The site on this DUF2969 domain-containing protein from Vagococcus posed a mixed chemical problem: a strand and a neighbouring helix presented hydrophobic side chains among acidic ones. A binder had to cover the greasy surface without stranding the polar groups. The structures and binding effects below were computed, so they are plausible estimates rather than measurements.

The target sequence: MAKNKDIEVTINEKQVQTAGETHIHHELMIGKKVIGTIEEQGNQKFVAVINDQESFPVKSFDEGYEVVIRHWNLFQ

The starting binder, a 123-residue nanobody: DVQLVESGGGLVQPGGSLRLSCAASGFTSSIDLLGWFRQAPGKEREFIGAILLKGGHKFYAVSVKGRFTISRDNSKNTLYLQMNSLRPEDTAVYYCAANEDSGSPLRRDYDYWGQGTLVTVSS

A model of the two together, with the target as the first chain:
């Protein structure tokens, strides 16, 4: 077995209504727990959201993933 | 040009395992997302899992959680899907896909698709 077992991240897509518009949110999950979301802003811009409160603009999905995972690792 | 060729499909019994391969050629430096999808007869194409090449991060659909594993070999031109604990509902044509530039691994409009390999899980 690997020394630090790969954390299995699952991902789900949700449509969310904000200010009368439909937006796509990507929920990142470990088990059944949503550990963060990555919101598409259009024009290849994204926002990583932690605890439904903190927002981090990012330039790519990969950067958003790293923000979410880093925050998860700090509090586990 | 980018080409993706899946192989390794076949007939397998429930509870069995199968390893799919996706041989890739013609990749440009802008390819940064590789994914696996499947499509059962009469159903929409379903996301299975993907890997982001820059960070090596992997994502899986809930439906395959704990059963399927994505990997790449040292040659860097082959993507694998290890499928364990197979069930009849895993019967589908499995597709490899690649995308340029960052984006959601669940996107349905990947830039490049293979022709698929059939997996049948049956007694």
């Amino acid at each position: 077995m690997a020394k630090n077992k790969d954390i299995e991240v699952t991902i789900n897509e949700k449509q969310v209504q904000t200010a009368g518009e439909t937006h796509i949110h990507h929920e990142l999950m470990i088990g059944k727990k949503v550990i963060g979301t990555i919101e598409e802003q259009g024009n290849q811009k994204f926002v990583a959201v932690i605890n439904d409160q903190e927002s981090f603009p990012v330039k790519s999905f990969d950067e958003g993933y790293e923000v979410v995972i880093r925050h998860w690792n700090l509090f586990q | 040009d980018v080409q993706l060729v899946e192989s390794g499909g076949g007939l397998v019994q429930p509870g069995g395992s199968l390893r799919l391969s996706c041989a890739a050629s013609g990749f440009t430096s802008s390819i940064d997302l590789l994914g696996w999808f499947r499509q059962a007869p009469g159903k929409e194409r379903e996301f299975i899992g993907a890997i982001l090449l820059k960070g090596g991060h992997k994502f899986y659909a809930v439906s395959v959680k704990g059963r399927f594993t994505i990997s790449r070999d040292n040659s860097k031109n082959t993507l694998y899907l290890q499928m364990n604990s197979l069930r009849p509902e895993d019967t589908a044509v499995y597709y490899c896909a690649a995308n340029e530039d960052s984006g959601s691994p669940l996107r349905r409009d990947y830039d490049y698709w293979g022709q698929g390999t059939l997996v049948t899980v049956s007694s």

Numbering is sequential along each chain, and all substitutions were in the binder. Initially, its CDR2 and adjoining framework lay along the target's strand and helix, with CDR3 reaching target I11, H26 and F61.

## Design 1: L106Q

The first substitution was L106Q, and predicted binding worsened. This CDR3 leucine had rested against target I11 and N12, whereas the glutamine variant could not be placed reliably. A polar amide was probably a poor partner for isoleucine. The starting nanobody remained the current lead.

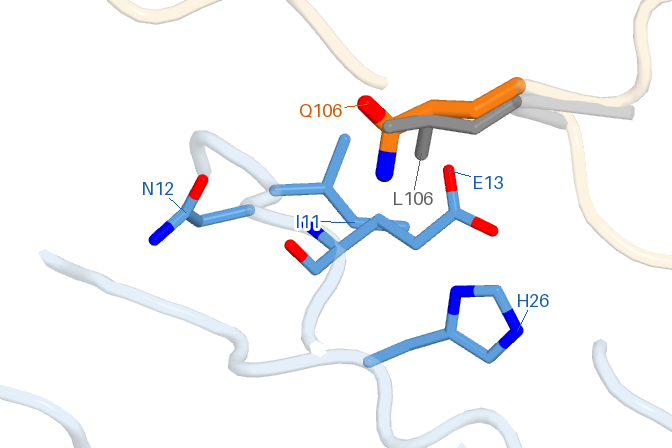
L106Q near target I11, N12, E13 and H26, with the old side chain gray, the new one orange and target residues blue. These views use one predicted model apiece and draw its polar contacts as dashes; a bond that most other predictions lack is treated as absent in the text.

## Design 2: G103F

Consider G103F, which raised predicted affinity greatly over the current lead. The CDR3 glycine had only grazed target F46 and F61; phenylalanine made a backbone hydrogen bond to target D62, and the pose shifted. Binder K58 now paired its backbone with target I7, while binder H57 gained contact with that residue and moved its hydrogen bond from target E66 to Y65. Binder F47 and L52 lost their packing on target I11 and D62, respectively. The gain may have come from this whole rearrangement, and G103F was carried forward.

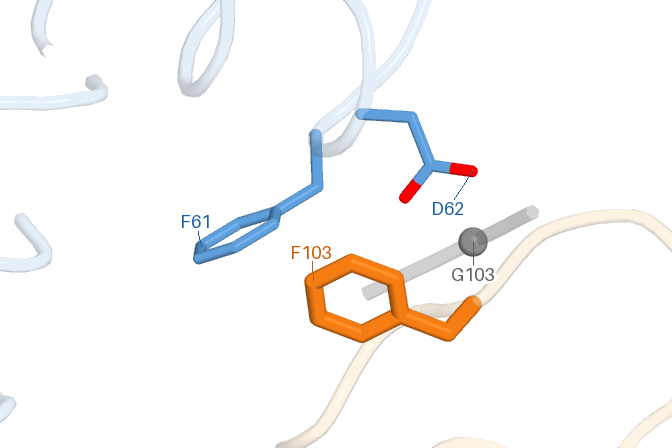
G103F near target F61 and D62, with the old binder laid onto the new pose.

## Design 3: L52V and F59L

When it came to L52V with F59L, modelled binding got much worse. In CDR2, F59 had covered target V9, I11 and Y65, while L52 only brushed that tyrosine. No dependable pose remained. I suspected the lost ring, although both side chains had shrunk together.

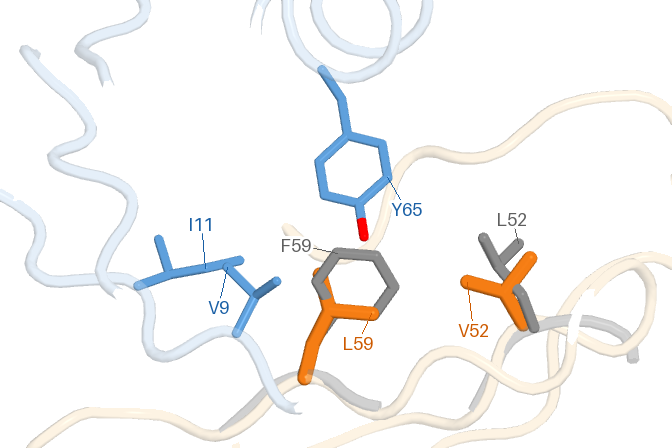
L52V and F59L with target V9, I11 and Y65.

## Design 4: S102D and F103N

The S102D and F103N variant looked, in the prediction, like a far worse binder than the current lead. Both original CDR3 residues had hydrogen-bonded to target D62, and their replacement left the complex uncertain. A new carboxylate beside that aspartate could have been repulsive, but removing the phenyl ring was another plausible cause.

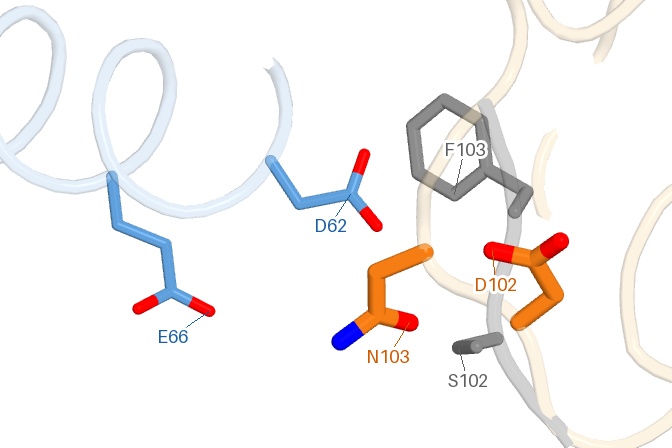
S102D and F103N near target D62 and E66, with the old binder superimposed on the new pose.

## Design 5: F103L

With F103L, the nanobody ranked far below the current lead in predicted binding. Leucine kept the backbone hydrogen bond to target D62 and even packed against that residue, so the contacts did not explain the drop. Hydrophobicity alone was apparently insufficient here.

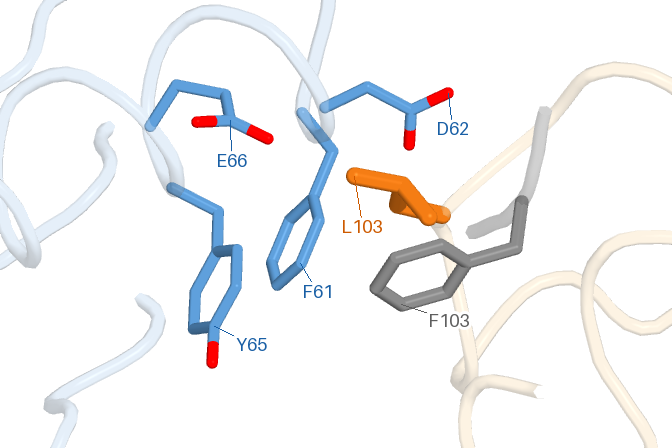
F103L beside target F61, D62, Y65 and E66.

## Design 6: L52I and N99K

Next came L52I with N99K, and computed binding improved. Binder residue 52 still only skimmed target Y65, and residue 99, in CDR3, had no persistent target contact before or after. Binder V62 actually lost a backbone hydrogen bond to target I11. The contacts offered no reason for the gain, and neither substitution could be credited alone. Both entered the current lead.

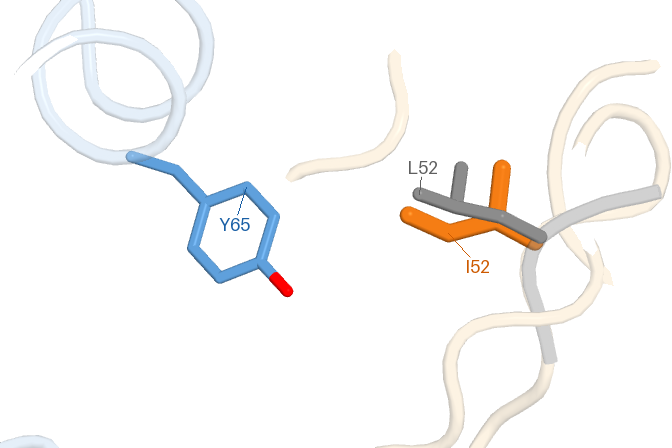
L52I beside target Y65.

## Design 7: S102N and L106Q

Take S102N with L106Q, which sharply lowered expected affinity. Binder S102 had hydrogen-bonded to target D62, and binder L106 had lain against target I11 and H26. The variant had no convincing placement. This echoed L106Q alone, leaving the asparagine's effect unresolved.

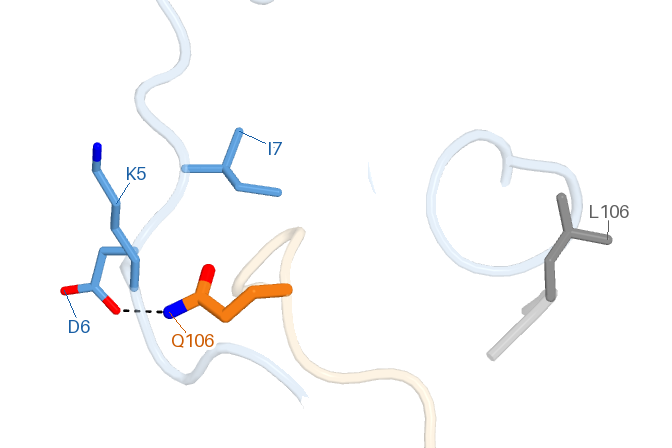
L106Q with target K5, D6 and I7, the old binder overlaid on the new pose.

## Design 8: G56E and F59L

As for G56E with F59L, predicted binding got worse. The CDR2 glycine had lightly touched target K5 and I7; glutamate brought a like charge close to target D6. Binder L59 still reached target V9, I11 and Y65. Elsewhere, binder I52 and P105 gained packing, but L106 lost its hold on target I11 and H26. Repulsion, altered packing or both could have been responsible.

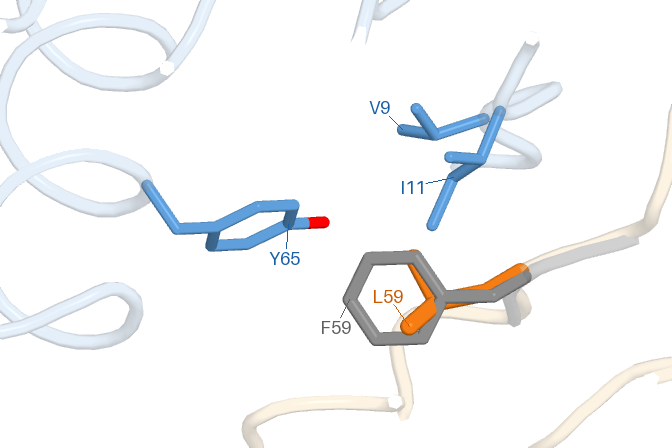
F59L against target V9, I11 and Y65.

## Design 9: D32Y

The D32Y variant was modelled as a much poorer binder than the current lead. This CDR1 aspartate had made no lasting target contact, and tyrosine scarcely reached target D62, while binder L106 picked up contact with target E13. These small changes did not account for so large a loss.

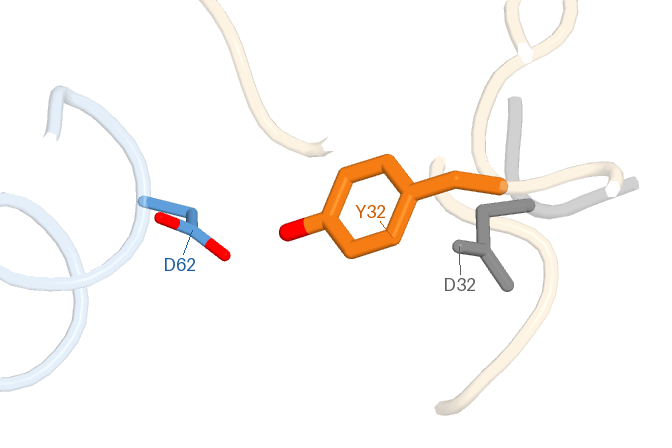
D32Y near target D62.

## Design 10: H57W and F59E

With H57W and F59E, predicted binding fell far below that of the current lead. Binder H57 had nestled against target I7 and Y65, hydrogen-bonding to that tyrosine and to the backbone of target N4. No trustworthy pose survived. Tryptophan may have been too bulky, and glutamate put a charge where binder F59 had covered target V9, I11 and Y65.

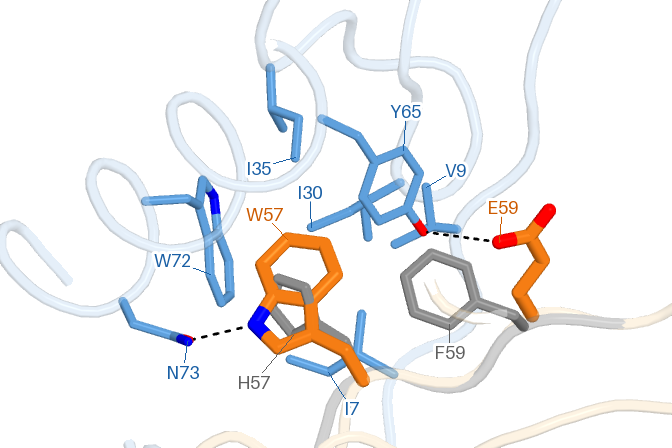
H57W and F59E with target residues including I7, V9, Y65 and W72, the old binder laid onto the new pose.

## Design 11: F103G and P105I

Here the substitutions were F103G and P105I, and computed binding worsened greatly. In the current lead, F103 by now lay against target D62, Y65 and E66, and binder P105 against target F61. The variant's position was uncertain. Removing the ring and the proline's backbone restraint plausibly cost both contact surface and loop rigidity.

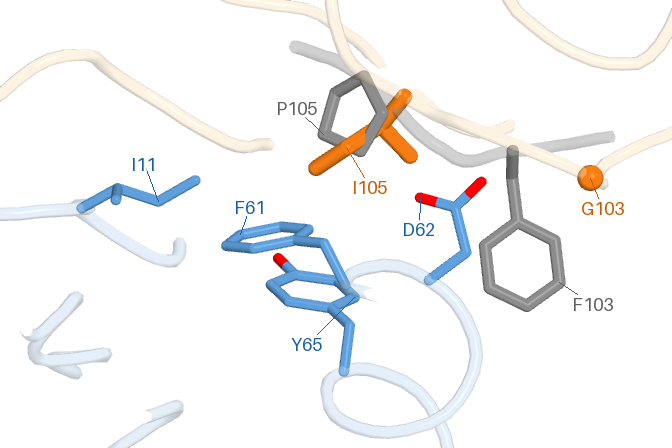
F103G and P105I near target I11, F61, D62 and Y65, with the old binder overlaid on the new pose.

## Design 12: G55K

Consider G55K, which raised predicted affinity relative to the current lead. The CDR2 glycine had made only glancing contact with target N4 and K5, whereas lysine formed a salt bridge with E66 on the target helix. Its long, positive side chain probably helped by reaching an acid that glycine could not. G55K was carried forward.

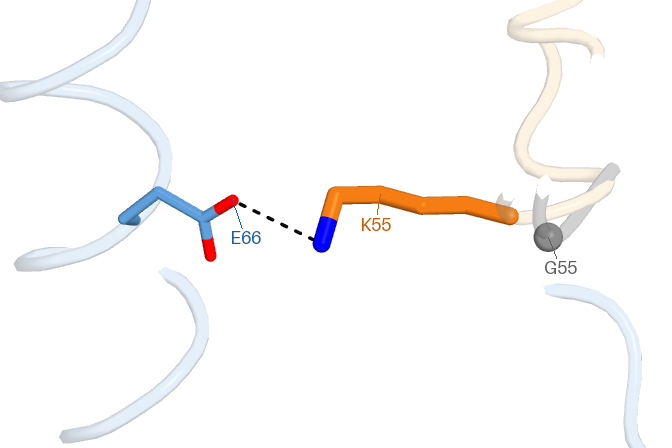
G55K beside target E66.

## Design 13: F59E and L106I

When it came to F59E with L106I, modelled binding got far worse. Both original side chains had touched target I11, and the new pair gave no reliable complex. Burying a carboxylate among target V9, I11 and Y65 seemed the likelier problem, though it was not tested alone.

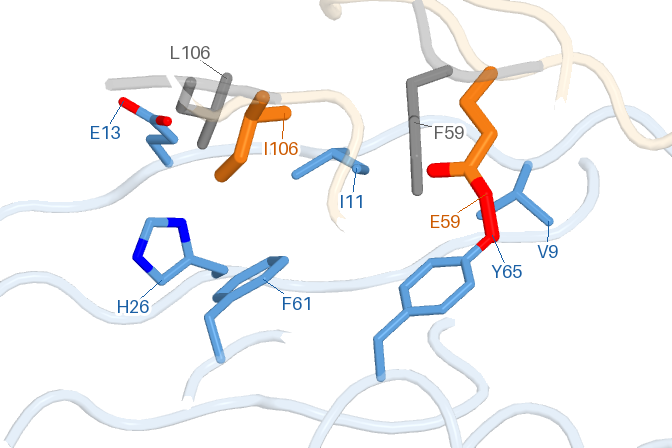
F59E and L106I among target V9, I11, E13, H26, F61 and Y65.

## Design 14: H57Y and P105I

The H57Y and P105I variant looked like a far weaker binder in the prediction. Binder H57 had packed against target I7 and Y65 and hydrogen-bonded to the latter, while binder P105 had met target I11 and F61. No clear binding mode emerged afterwards. Both replacements were larger and may have fitted poorly, but their effects were inseparable.

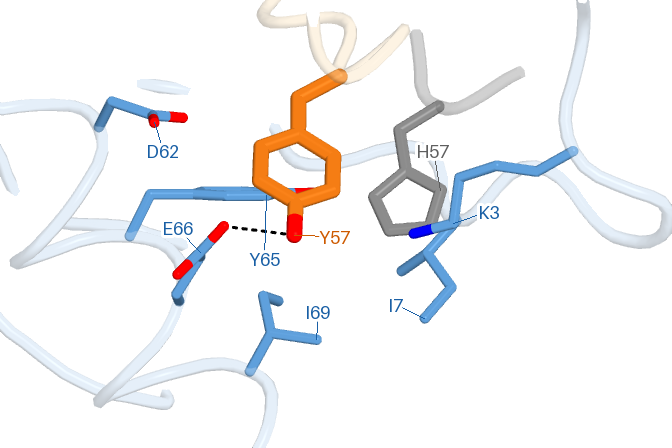
H57Y with target residues including I7, Y65, E66 and I69.

## Design 15: F103L and S104D

With F103L and S104D, the nanobody ranked below the current lead in expected affinity. Both positions kept their backbone hydrogen bonds to target D62, and aspartate touched target F61 as serine had. However, leucine lacked the ring's contacts with target Y65 and E66, and binder S102 lost its bond to target D62. Reduced coverage of the helix was a plausible cause.

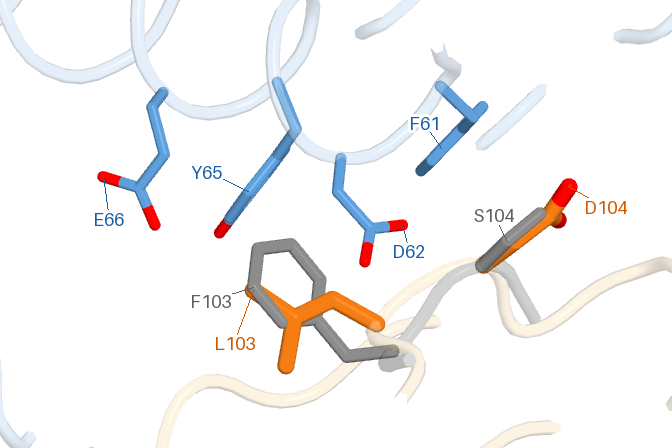
F103L and S104D beside target F61, D62, Y65 and E66.

## Design 16: K58R

The next substitution was K58R, and predicted binding held about level. Arginine preserved this CDR2 position's backbone pairing with target I7 and V9 and its packing against target E8, adding a salt bridge to that glutamate. Desolvation may have offset the attraction. The current lead kept its lysine.

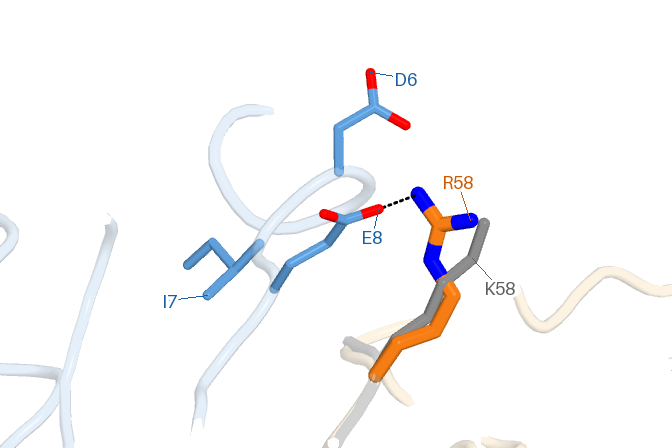
K58R alongside target D6, I7 and E8.

## Design 17: K58N and L106I

Take K58N with L106I, which lowered computed affinity. Asparagine retained the backbone pairing and the contact with target E8, and isoleucine still met target I11 and H26. The contacts thus left the decline unexplained, though lost charge or altered branching might have mattered.

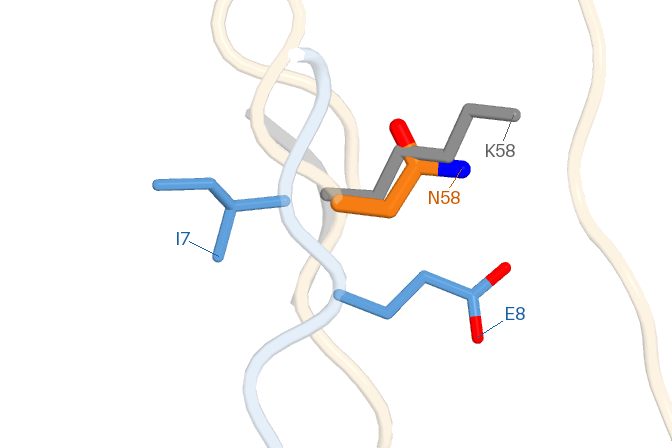
K58N alongside target I7 and E8.

## What the predictions favored

The overall best was design 12, carrying L52I, G55K, N99K and G103F. It had a confidently modelled interface and far better predicted binding than the start.

Its sequence: DVQLVESGGGLVQPGGSLRLSCAASGFTSSIDLLGWFRQAPGKEREFIGAIILKKGHKFYAVSVKGRFTISRDNSKNTLYLQMNSLRPEDTAVYYCAAKEDSFSPLRRDYDYWGQGTLVTVSS

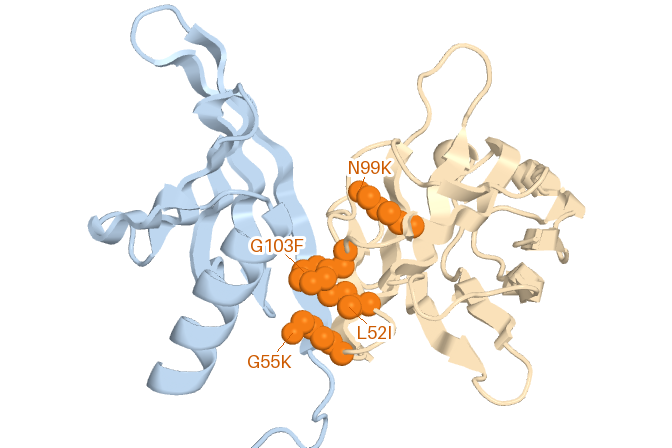
The final complex, with the target pale blue, the binder pale orange and the substituted side chains as orange spheres.

The predictions favored a binder that paired backbones with the target strand, through its K58 and Y60, while covering the adjacent hydrophobic surface. That meant phenylalanine at binder 59 over target V9, I11 and Y65, a hydrogen-bonding histidine at binder 57, and proline and leucine at binder 105 and 106 around target I11. Apart from the leucine, these preferences rested on paired substitutions.

Along the acidic helix, they favored an aromatic ring at binder 103, flanked by serines bonding to target D62, and a lysine at binder 55 reaching target E66. They argued against smaller residues at binder 59 or 103, glutamine at 106, tyrosine at 32 and, more tentatively, new acids near the target's carboxylates or hydrophobic patch. An extra salt bridge did not always improve predicted binding.